# Reading a Helical Binder Interface on YbeY

The target is the endoribonuclease YbeY from a member of the Patescibacteria group; the sequence below may be one domain of it. YbeY proteins are best known for their role in ribosomal RNA maturation.

Target sequence: MSTISISHTIRNPWDTAGFEEIVRHILGPRYSVSIVLIGDTVAKKLNKQYRNKTSPANILTFPLTKNEAEIFLNVAGIKREAHRFGFTPSQHGRFLLIHGCLHLKGHTHGSTMERAEERALKKFAIR

The site combines two kinds of surface. One is a helix carrying V42, K45, L46, Q49 and Y50. The other is a set of strands, with S32, S34 and V36 on one stretch and F62, L64, E68, E70 and F72 on others. T9 sits in a loop at the edge. Greasy patches therefore lie next to charged and polar groups.

The binder is a 70-residue minibinder built from three helices.

Starting design: NPAVEKALRKLDEAGRLFQEARRRGGTPELMKEPKRAFLAFLLAFRRARQTATPEEKRELWEALEAFLDQ

Computed backbone of the complex, before any changes:
């Protein structure tokens, strides 16, 4: 059975409206994703441990099998970065999830990826 | 809970492999095996959380945090 689970290590709940629809639309009904909402501390440690980078990432995407993944979203980083994109924090969270899902689907950086992001953003991220 | 035990064993193995790879210089080639072990842990971790009690979920998360602190 396909599952989309959302959990968190952070204290306050985060608005995850539309996350399930995004995953199902981009990755299909048989792709299973666990989305974990984290803060800067865990994001920095994960990025250091796995990618040997010193900054906190805003999103970390781990493909596990061809149809399963774990995604970590750093809500502190999302809140800080949202205004640079002209987004509310909730819109930016959806944008980053779209980006992570397109990378899982096999899109690479470039104009094709940018066009797919724009289409999904218009559909899911803008309320 | 066998799924939780499996995830904890895979995390311990990943931790050991990361430490050994770093001790040997932490080159991209040396990091391939620890990274695969961490992905194997994440798969087991995701599956374990589907059946874990709240206490077992806390145990899993605490173990991951300890791994990240090494």
């Amino acid at each position: 059975m396909s599952t989309i689970s959302i959990s968190h290590t952070i204290r306050n709940p985060w608005d995850t409206a539309g996350f399930e629809e995004i995953v199902r639309h981009i990755l299909g009904p048989r792709y299973s994703v666990s989305i974990v909402l984290i803060g800067d501390t865990v994001a920095k440690k994960l990025n250091k441990q796995y990618r040997n980078k010193t900054s906190p990432a805003n999103i970390l995407t781990f493909p596990l099998t061809k149809n399963e993944a774990e995604i970590f979203l750093n809500v502190a980083g999302i809140k800080r970065e949202a205004h640079r994109f002209g987004f509310t924090p909730s819109q930016h969270g959806r944008f980053l999830l779209i980006h992570g899902c397109l990378h899982l689907k096999g899109h690479t950086h470039g104009s094709t990826m940018e066009r797919a992001e724009e289409r999904a953003l218009k559909k899911f991220a803008i309320r | 809970n066998p799924a939780v035990e499996k995830a904890l064993r895979k995390l311990d193995e990943a931790g050991r492999l990361f430490q050994e790879a770093r001790r040997r210089g932490g080159t991209p080639e040396l990091m391939k095996e620890p990274k695969r072990a961490f992905l194997a842990f994440l798969l087991a971790f995701r599956r374990a959380r589907q059946t874990a009690t709240p206490e077992e979920k806390r145990e899993l998360w605490e173990a991951l945090e300890a791994f990240l602190d090494q």

Helix 2 supplies the core of its modelled interface: F38, L39, L42 and L43 meet the target's hydrophobic residues, while R46, R47 and R49 face its acids. Helix 1 adds R22 near Q49. Helix 3 adds W61, F67, L68 and D69.

Structures and outcomes alike are computed: the binding labels come from judging predicted interfaces, not from experiments. In each round, mutations are made on the reference, the best design so far, and compared with it.

## Helix 2 across Y50 and the strands

Round 1 combines L39N and L43V. In the reference, L39 lies against the target's Y50 and F62, and L43 against L64 and T65. The modelled interface deteriorates greatly, and the reference stays. Neither new side chain has a reliably modelled position. Asparagine puts a polar group among greasy neighbors, which probably hurts, but the pair cannot be separated here.

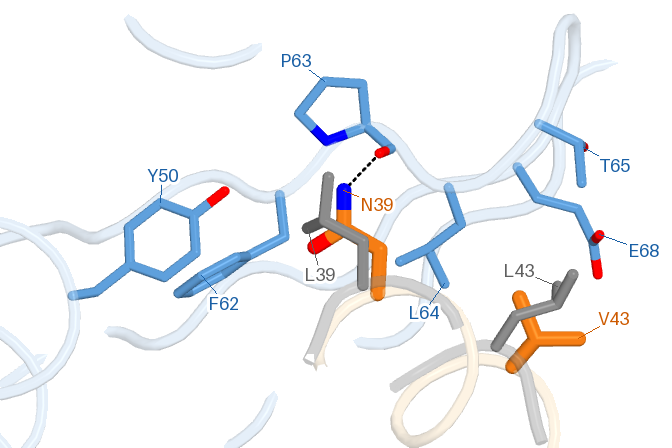
Close-up of L39N and L43V near target residues Y50, F62, L64 and T65, with the old side chains gray, the new ones orange and the target's residues blue. These views use one predicted model apiece and draw its polar contacts as dashes; only those that persist from model to model count as bonds in the text.

Round 2 makes one mutation, L39M, at the position that touches Y50 and F62. Predicted binding is reduced, though less severely than in round 1, and the reference is kept. M39 still meets Y50 and F62 and adds P63. Elsewhere, F18 gains contact with Q49, and R46 gains hydrogen bonds to S34 and to the backbone of T3. These contacts don't explain the loss.

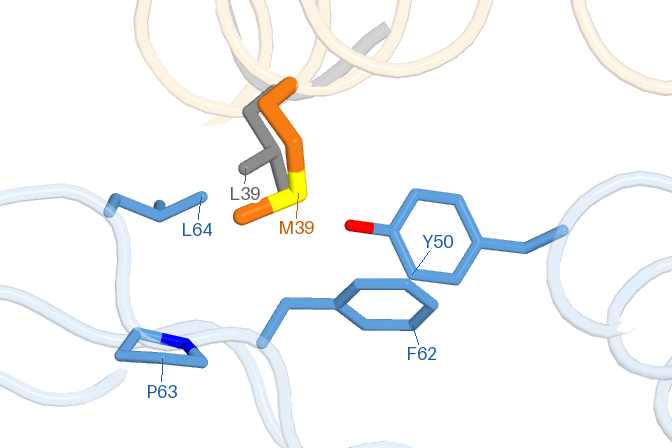
Close-up of L39M with target residues Y50, F62, P63 and L64.

Round 3 pairs L42I with R46W. L42 sits against the target's F62, L64 and F72. R46 forms a salt bridge with E68, hydrogen-bonds to T3 and lies against S32 and S34. Predicted affinity is far lower, so the reference is unchanged. The model gives no dependable placement for I42 or W46. Tryptophan has no positive charge to pair with E68, a likely part of the problem, though L42I may contribute too.

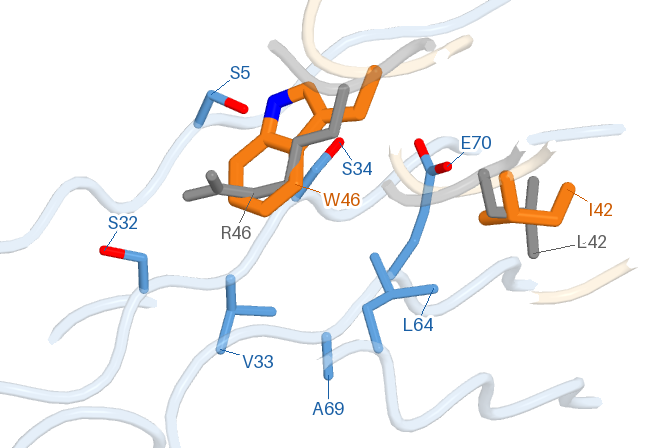
Close-up of R46W and L42I with target residues S32, S34, L64 and E70 among those drawn.

Round 4 tests K35T. K35 lies against the target's Y50, and its side chain hydrogen-bonds to that residue's backbone. The mutation is predicted to weaken binding sharply, and it is not carried forward. T35 cannot be placed with confidence. Threonine is polar but much shorter than lysine, so it may fail to reach Y50.

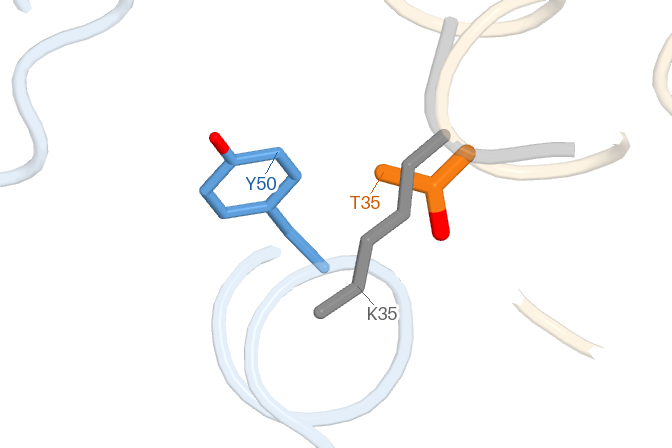
Close-up of K35T beside target residue Y50.

Round 5 joins R22E on helix 1 to L43F on helix 2. R22 hydrogen-bonds to the target's Q49; L43 contacts L64 and T65. The modelled interaction gets far weaker, leaving the reference in place. Both new side chains lack a trustworthy pose. Glutamate reverses the charge at 22 and phenylalanine adds bulk at 43; either could be harmful, and this round doesn't say which.

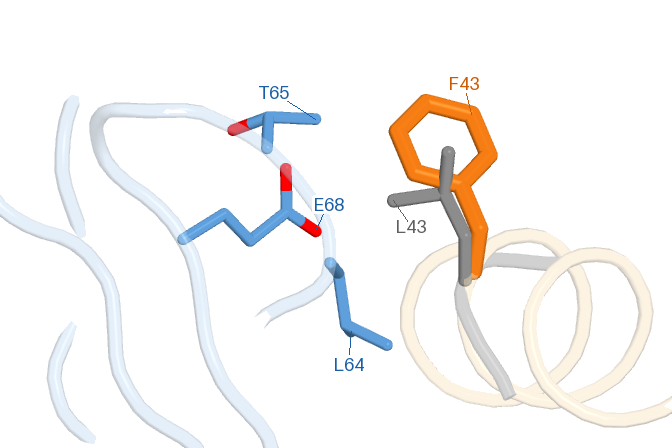
Close-up of L43F from the R22E, L43F pair, with target residues L64, T65 and E68.

Round 6 makes L43F alone, again replacing a leucine that touches L64 and T65. Predicted binding is greatly reduced, and the reference survives. The position of F43 is again uncertain. This round isolates the mutation: L43F is enough for a large predicted loss by itself. The larger aromatic ring may not fit where leucine does.

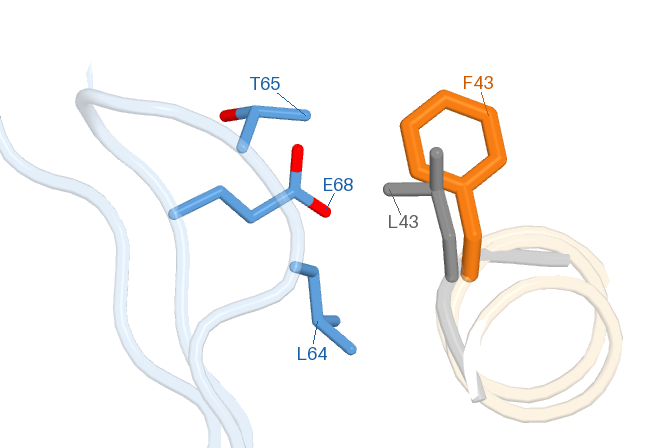
Close-up of L43F alone, with target residues L64, T65 and E68.

## Two helices, two charged neighbors

Round 7 changes R47T on helix 2 and L68R on helix 3. R47 forms a salt bridge with the target's E68, while L68 lies against K45, L46 and Q49. The modelled interface deteriorates badly, and neither mutation is kept. No firm contacts can be read for T47 or R68. Threonine cannot replace the salt bridge, and arginine brings a positive charge toward K45; the two effects remain entangled.

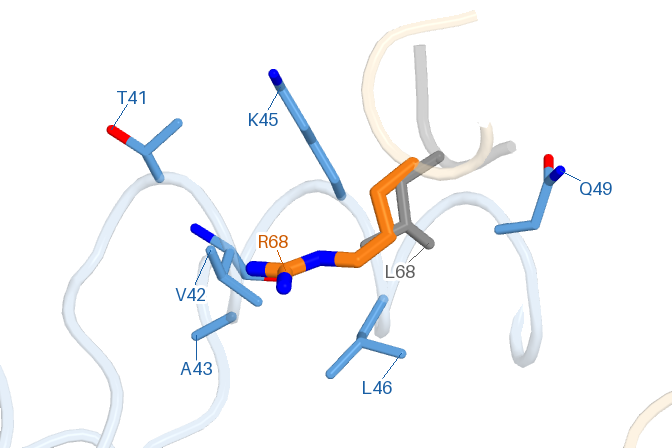
Close-up of L68R laid onto the earlier design's pose, with target residues V42, K45, L46 and Q49 among those drawn.

## Position 45, near V36 and F72

Round 8 is F45W, on helix 2. In the reference, F45 has only a marginal contact with the target's E70. The modelled interface improves, and F45W joins the reference. W45 now lies against V36 and F72, F18 gains contact with Q49, and L68 gives up its own contact with Q49. Tryptophan's larger aromatic surface plausibly helps it reach these hydrophobic neighbors.

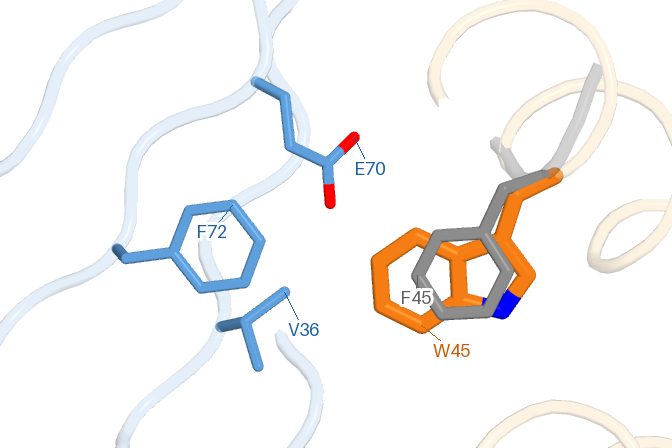
Close-up of F45W with target residues V36, E70 and F72.

Round 9 makes W45Y, starting from the tryptophan that touches V36 and F72. Predicted binding is essentially unchanged, so the reference keeps W45. Y45 loses both hydrophobic contacts and only grazes E70. The contacts seen at W45 therefore cannot fully account for the gain in round 8; a large aromatic seems to serve here with or without them.

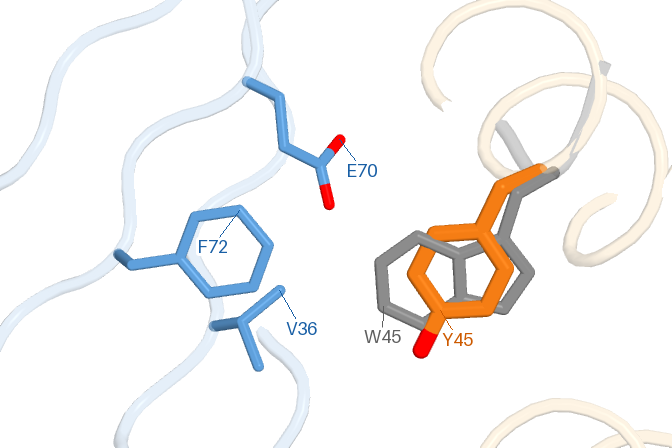
Close-up of W45Y with target residues V36, E70 and F72.

## Position 35, at the Y50 backbone

Round 10 combines K6E on helix 1 with K35Q on helix 2. K6 has no lasting contact with the target. K35 touches Y50 and hydrogen-bonds to its backbone. Together the mutations are predicted to strengthen binding, and both enter the reference. E6 still makes no steady contact, and Q35 keeps both of lysine's interactions with Y50. F18 gains contact with Y50, and L68 regains Q49. Glutamine is evidently long and polar enough to do lysine's job in the model, but the contacts don't show which mutation brings the gain.

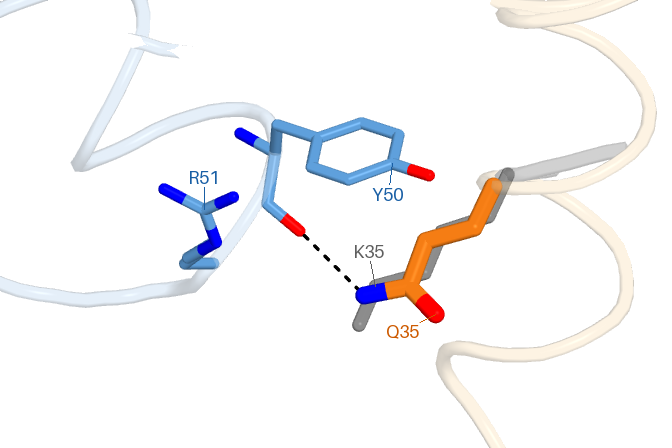
Close-up of K35Q with target residues Y50 and R51.

Round 11 makes Q35M, replacing the glutamine that touches Y50 and hydrogen-bonds to its backbone. Predicted affinity falls steeply, and Q35 stays. M35 has no well-defined position. Methionine has length but no polar group to replace the side-chain hydrogen bond, a likely reason for the drop.

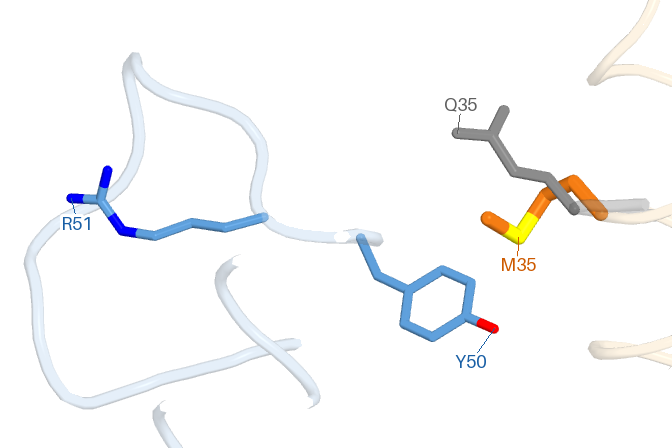
Close-up of Q35M with target residues Y50 and R51.

## The T9 edge and the Q49 corner

Round 12 is W61F, on helix 3. W61 sits against the target's T9 and V42. Predicted binding is much reduced, and the tryptophan remains. F61 is placed clearly, touching S7, T9 and V36 but not V42. R46 also gains contact with S34, and R49 a hydrogen bond to S7. The added contacts don't explain so large a loss; phenylalanine's smaller surface is one possible factor.

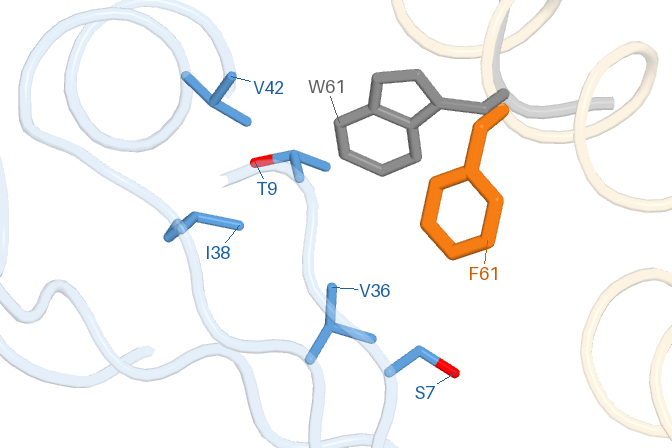
Close-up of W61F with target residues S7, T9, V36 and V42 among those drawn.

Round 13 pairs R22H with L42W. R22 lies against Q49 and hydrogen-bonds to its side chain and to the backbone of K48 and Q49. L42 contacts F62, L64, E70 and F72. The modelled interaction weakens drastically, and the reference holds. Neither replacement settles into a credible pose. Tryptophan may be too bulky for leucine's place, but the effect of R22H is not separated from it.

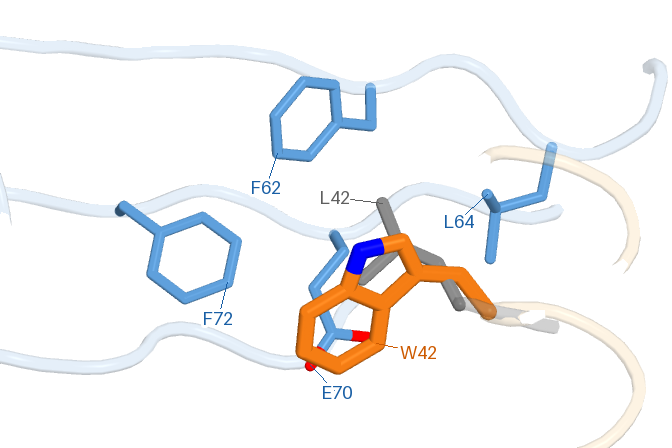
Close-up of L42W with target residues F62, L64, E70 and F72.

Round 14 returns to helix 3 with W61T, at the residue touching T9 and V42. The modelled interface deteriorates severely, and W61 is retained. T61 has no assured contacts. Threonine offers far less surface than tryptophan, which fits the loss seen with phenylalanine too.

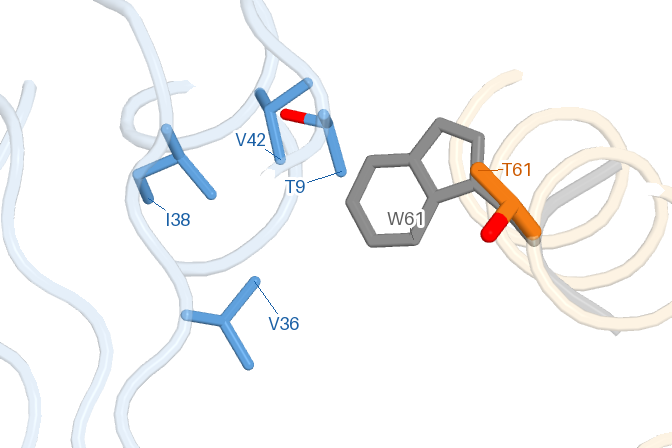
Close-up of W61T with target residues T9, V36, I38 and V42.

Round 15 tests R22E alone, removing the arginine that engages Q49 and the K48 backbone. The mutation is predicted to weaken binding greatly, and R22 stays. E22 cannot be located reliably. Glutamate is shorter and oppositely charged, so it probably cannot replace arginine's hydrogen bonds.

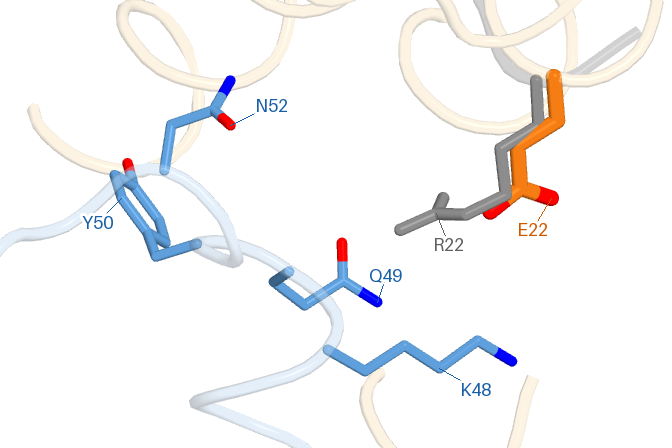
Close-up of R22E with target residues K48, Q49, Y50 and N52.

## Helix 3 and its neighbor at position 45

Round 16 is L64F, on helix 3. The binder's L64 has no steady contact with the target. Predicted binding is improved, and L64F becomes part of the reference. F64 now lies against the target's L46 and F72. L68 gains V42 but loses its side-chain contact with Q49, and W45 loses F72. The larger aromatic side chain likely covers hydrophobic surface that leucine leaves untouched.

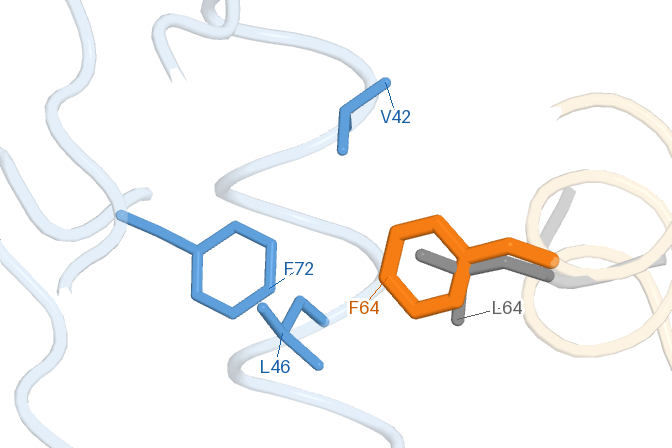
Close-up of L64F with target residues V42, L46 and F72.

Round 17 makes W45V. With F64 in place, W45 no longer has a steady target contact. Predicted affinity is about the same, so the reference is not replaced. V45 makes no steady contact either. That shared absence fits the small effect of a large change in size.

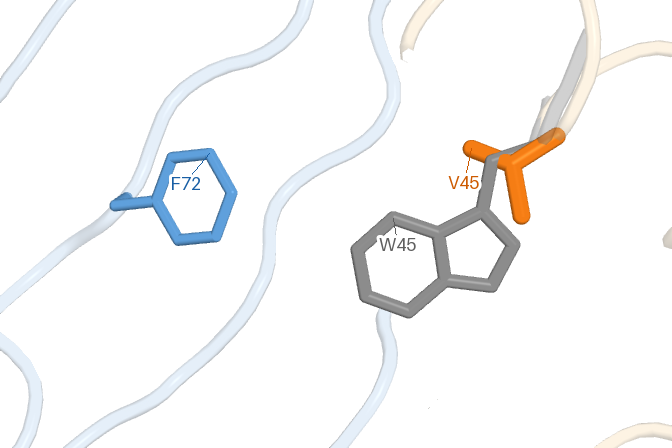
Close-up of W45V with target residue F72.

Round 18 combines L68Q and D69S near the end of helix 3. L68 touches V42, K45 and L46, and its backbone hydrogen-bonds to Q49; D69 forms a salt bridge with K45. The modelled interface worsens dramatically, and neither mutation is adopted. Both new side chains lack a confident placement. Serine has no charge to pair with K45, and glutamine is more polar than leucine; their shares of the loss are unresolved.

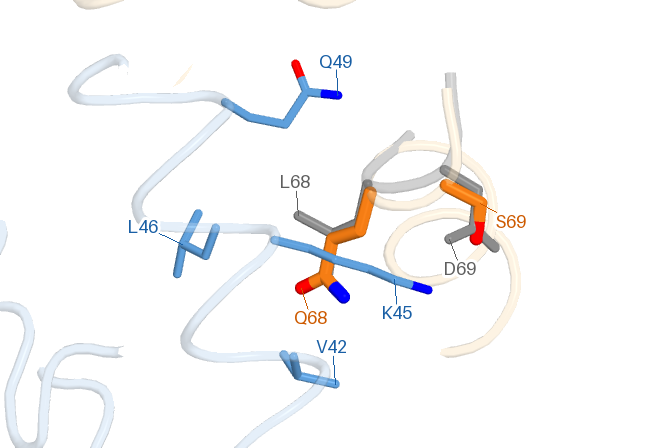
Close-up of L68Q and D69S laid onto the earlier design's pose, with target residues V42, K45, L46 and Q49.

## The whole interface

The best design overall is the reference after L64F. It carries K6E, K35Q, F45W and L64F, and its predicted binding is far better than the starting design's.

Final design: NPAVEEALRKLDEAGRLFQEARRRGGTPELMKEPQRAFLAFLLAWRRARQTATPEEKRELWEAFEAFLDQ

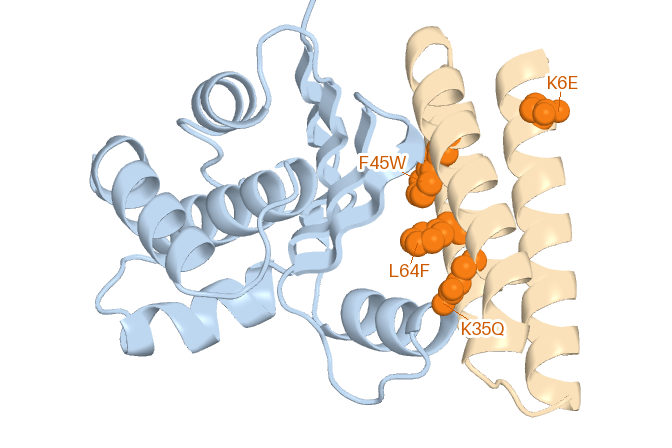
The whole final complex, with the target pale blue, the binder pale orange, and the side chains that differ from the start shown as orange spheres.

## What this target wants from a binder

The predictions favor a greasy center on helix 2. F38, L39, L42 and L43 cover Y50, F62, L64 and F72. Leucine is the safest choice at 39 and 43: even L39M costs something, and L43F costs a great deal. Position 42 also appears to favor leucine, but its alternatives were tried only alongside other mutations.

Around that center, charges should match. R46 and R47 face E68, R49 faces E70, and D69 faces K45. Keeping these pairs is sensible, although no round isolates any of them. R22 has clearer support, since R22E alone brings a large predicted loss beside Q49.

Position 35 needs both reach and polarity to hold the Y50 backbone: lysine and glutamine manage it in the model, while short threonine and nonpolar methionine fare far worse. Position 61 favors tryptophan near T9 and V42, and position 64 favors phenylalanine over leucine against L46 and F72. Position 68 seems to suit leucine, with the caution that its polar and charged replacements never came alone.

Position 45 is more forgiving. Tryptophan improves on phenylalanine in the starting design, yet tyrosine later matches it, as does valine once F64 is present. The broad advice is to protect the leucine core, the long polar side chain at 35 and the large aromatic at 61, and to look for gains where a residue still leaves nearby hydrophobic surface uncovered.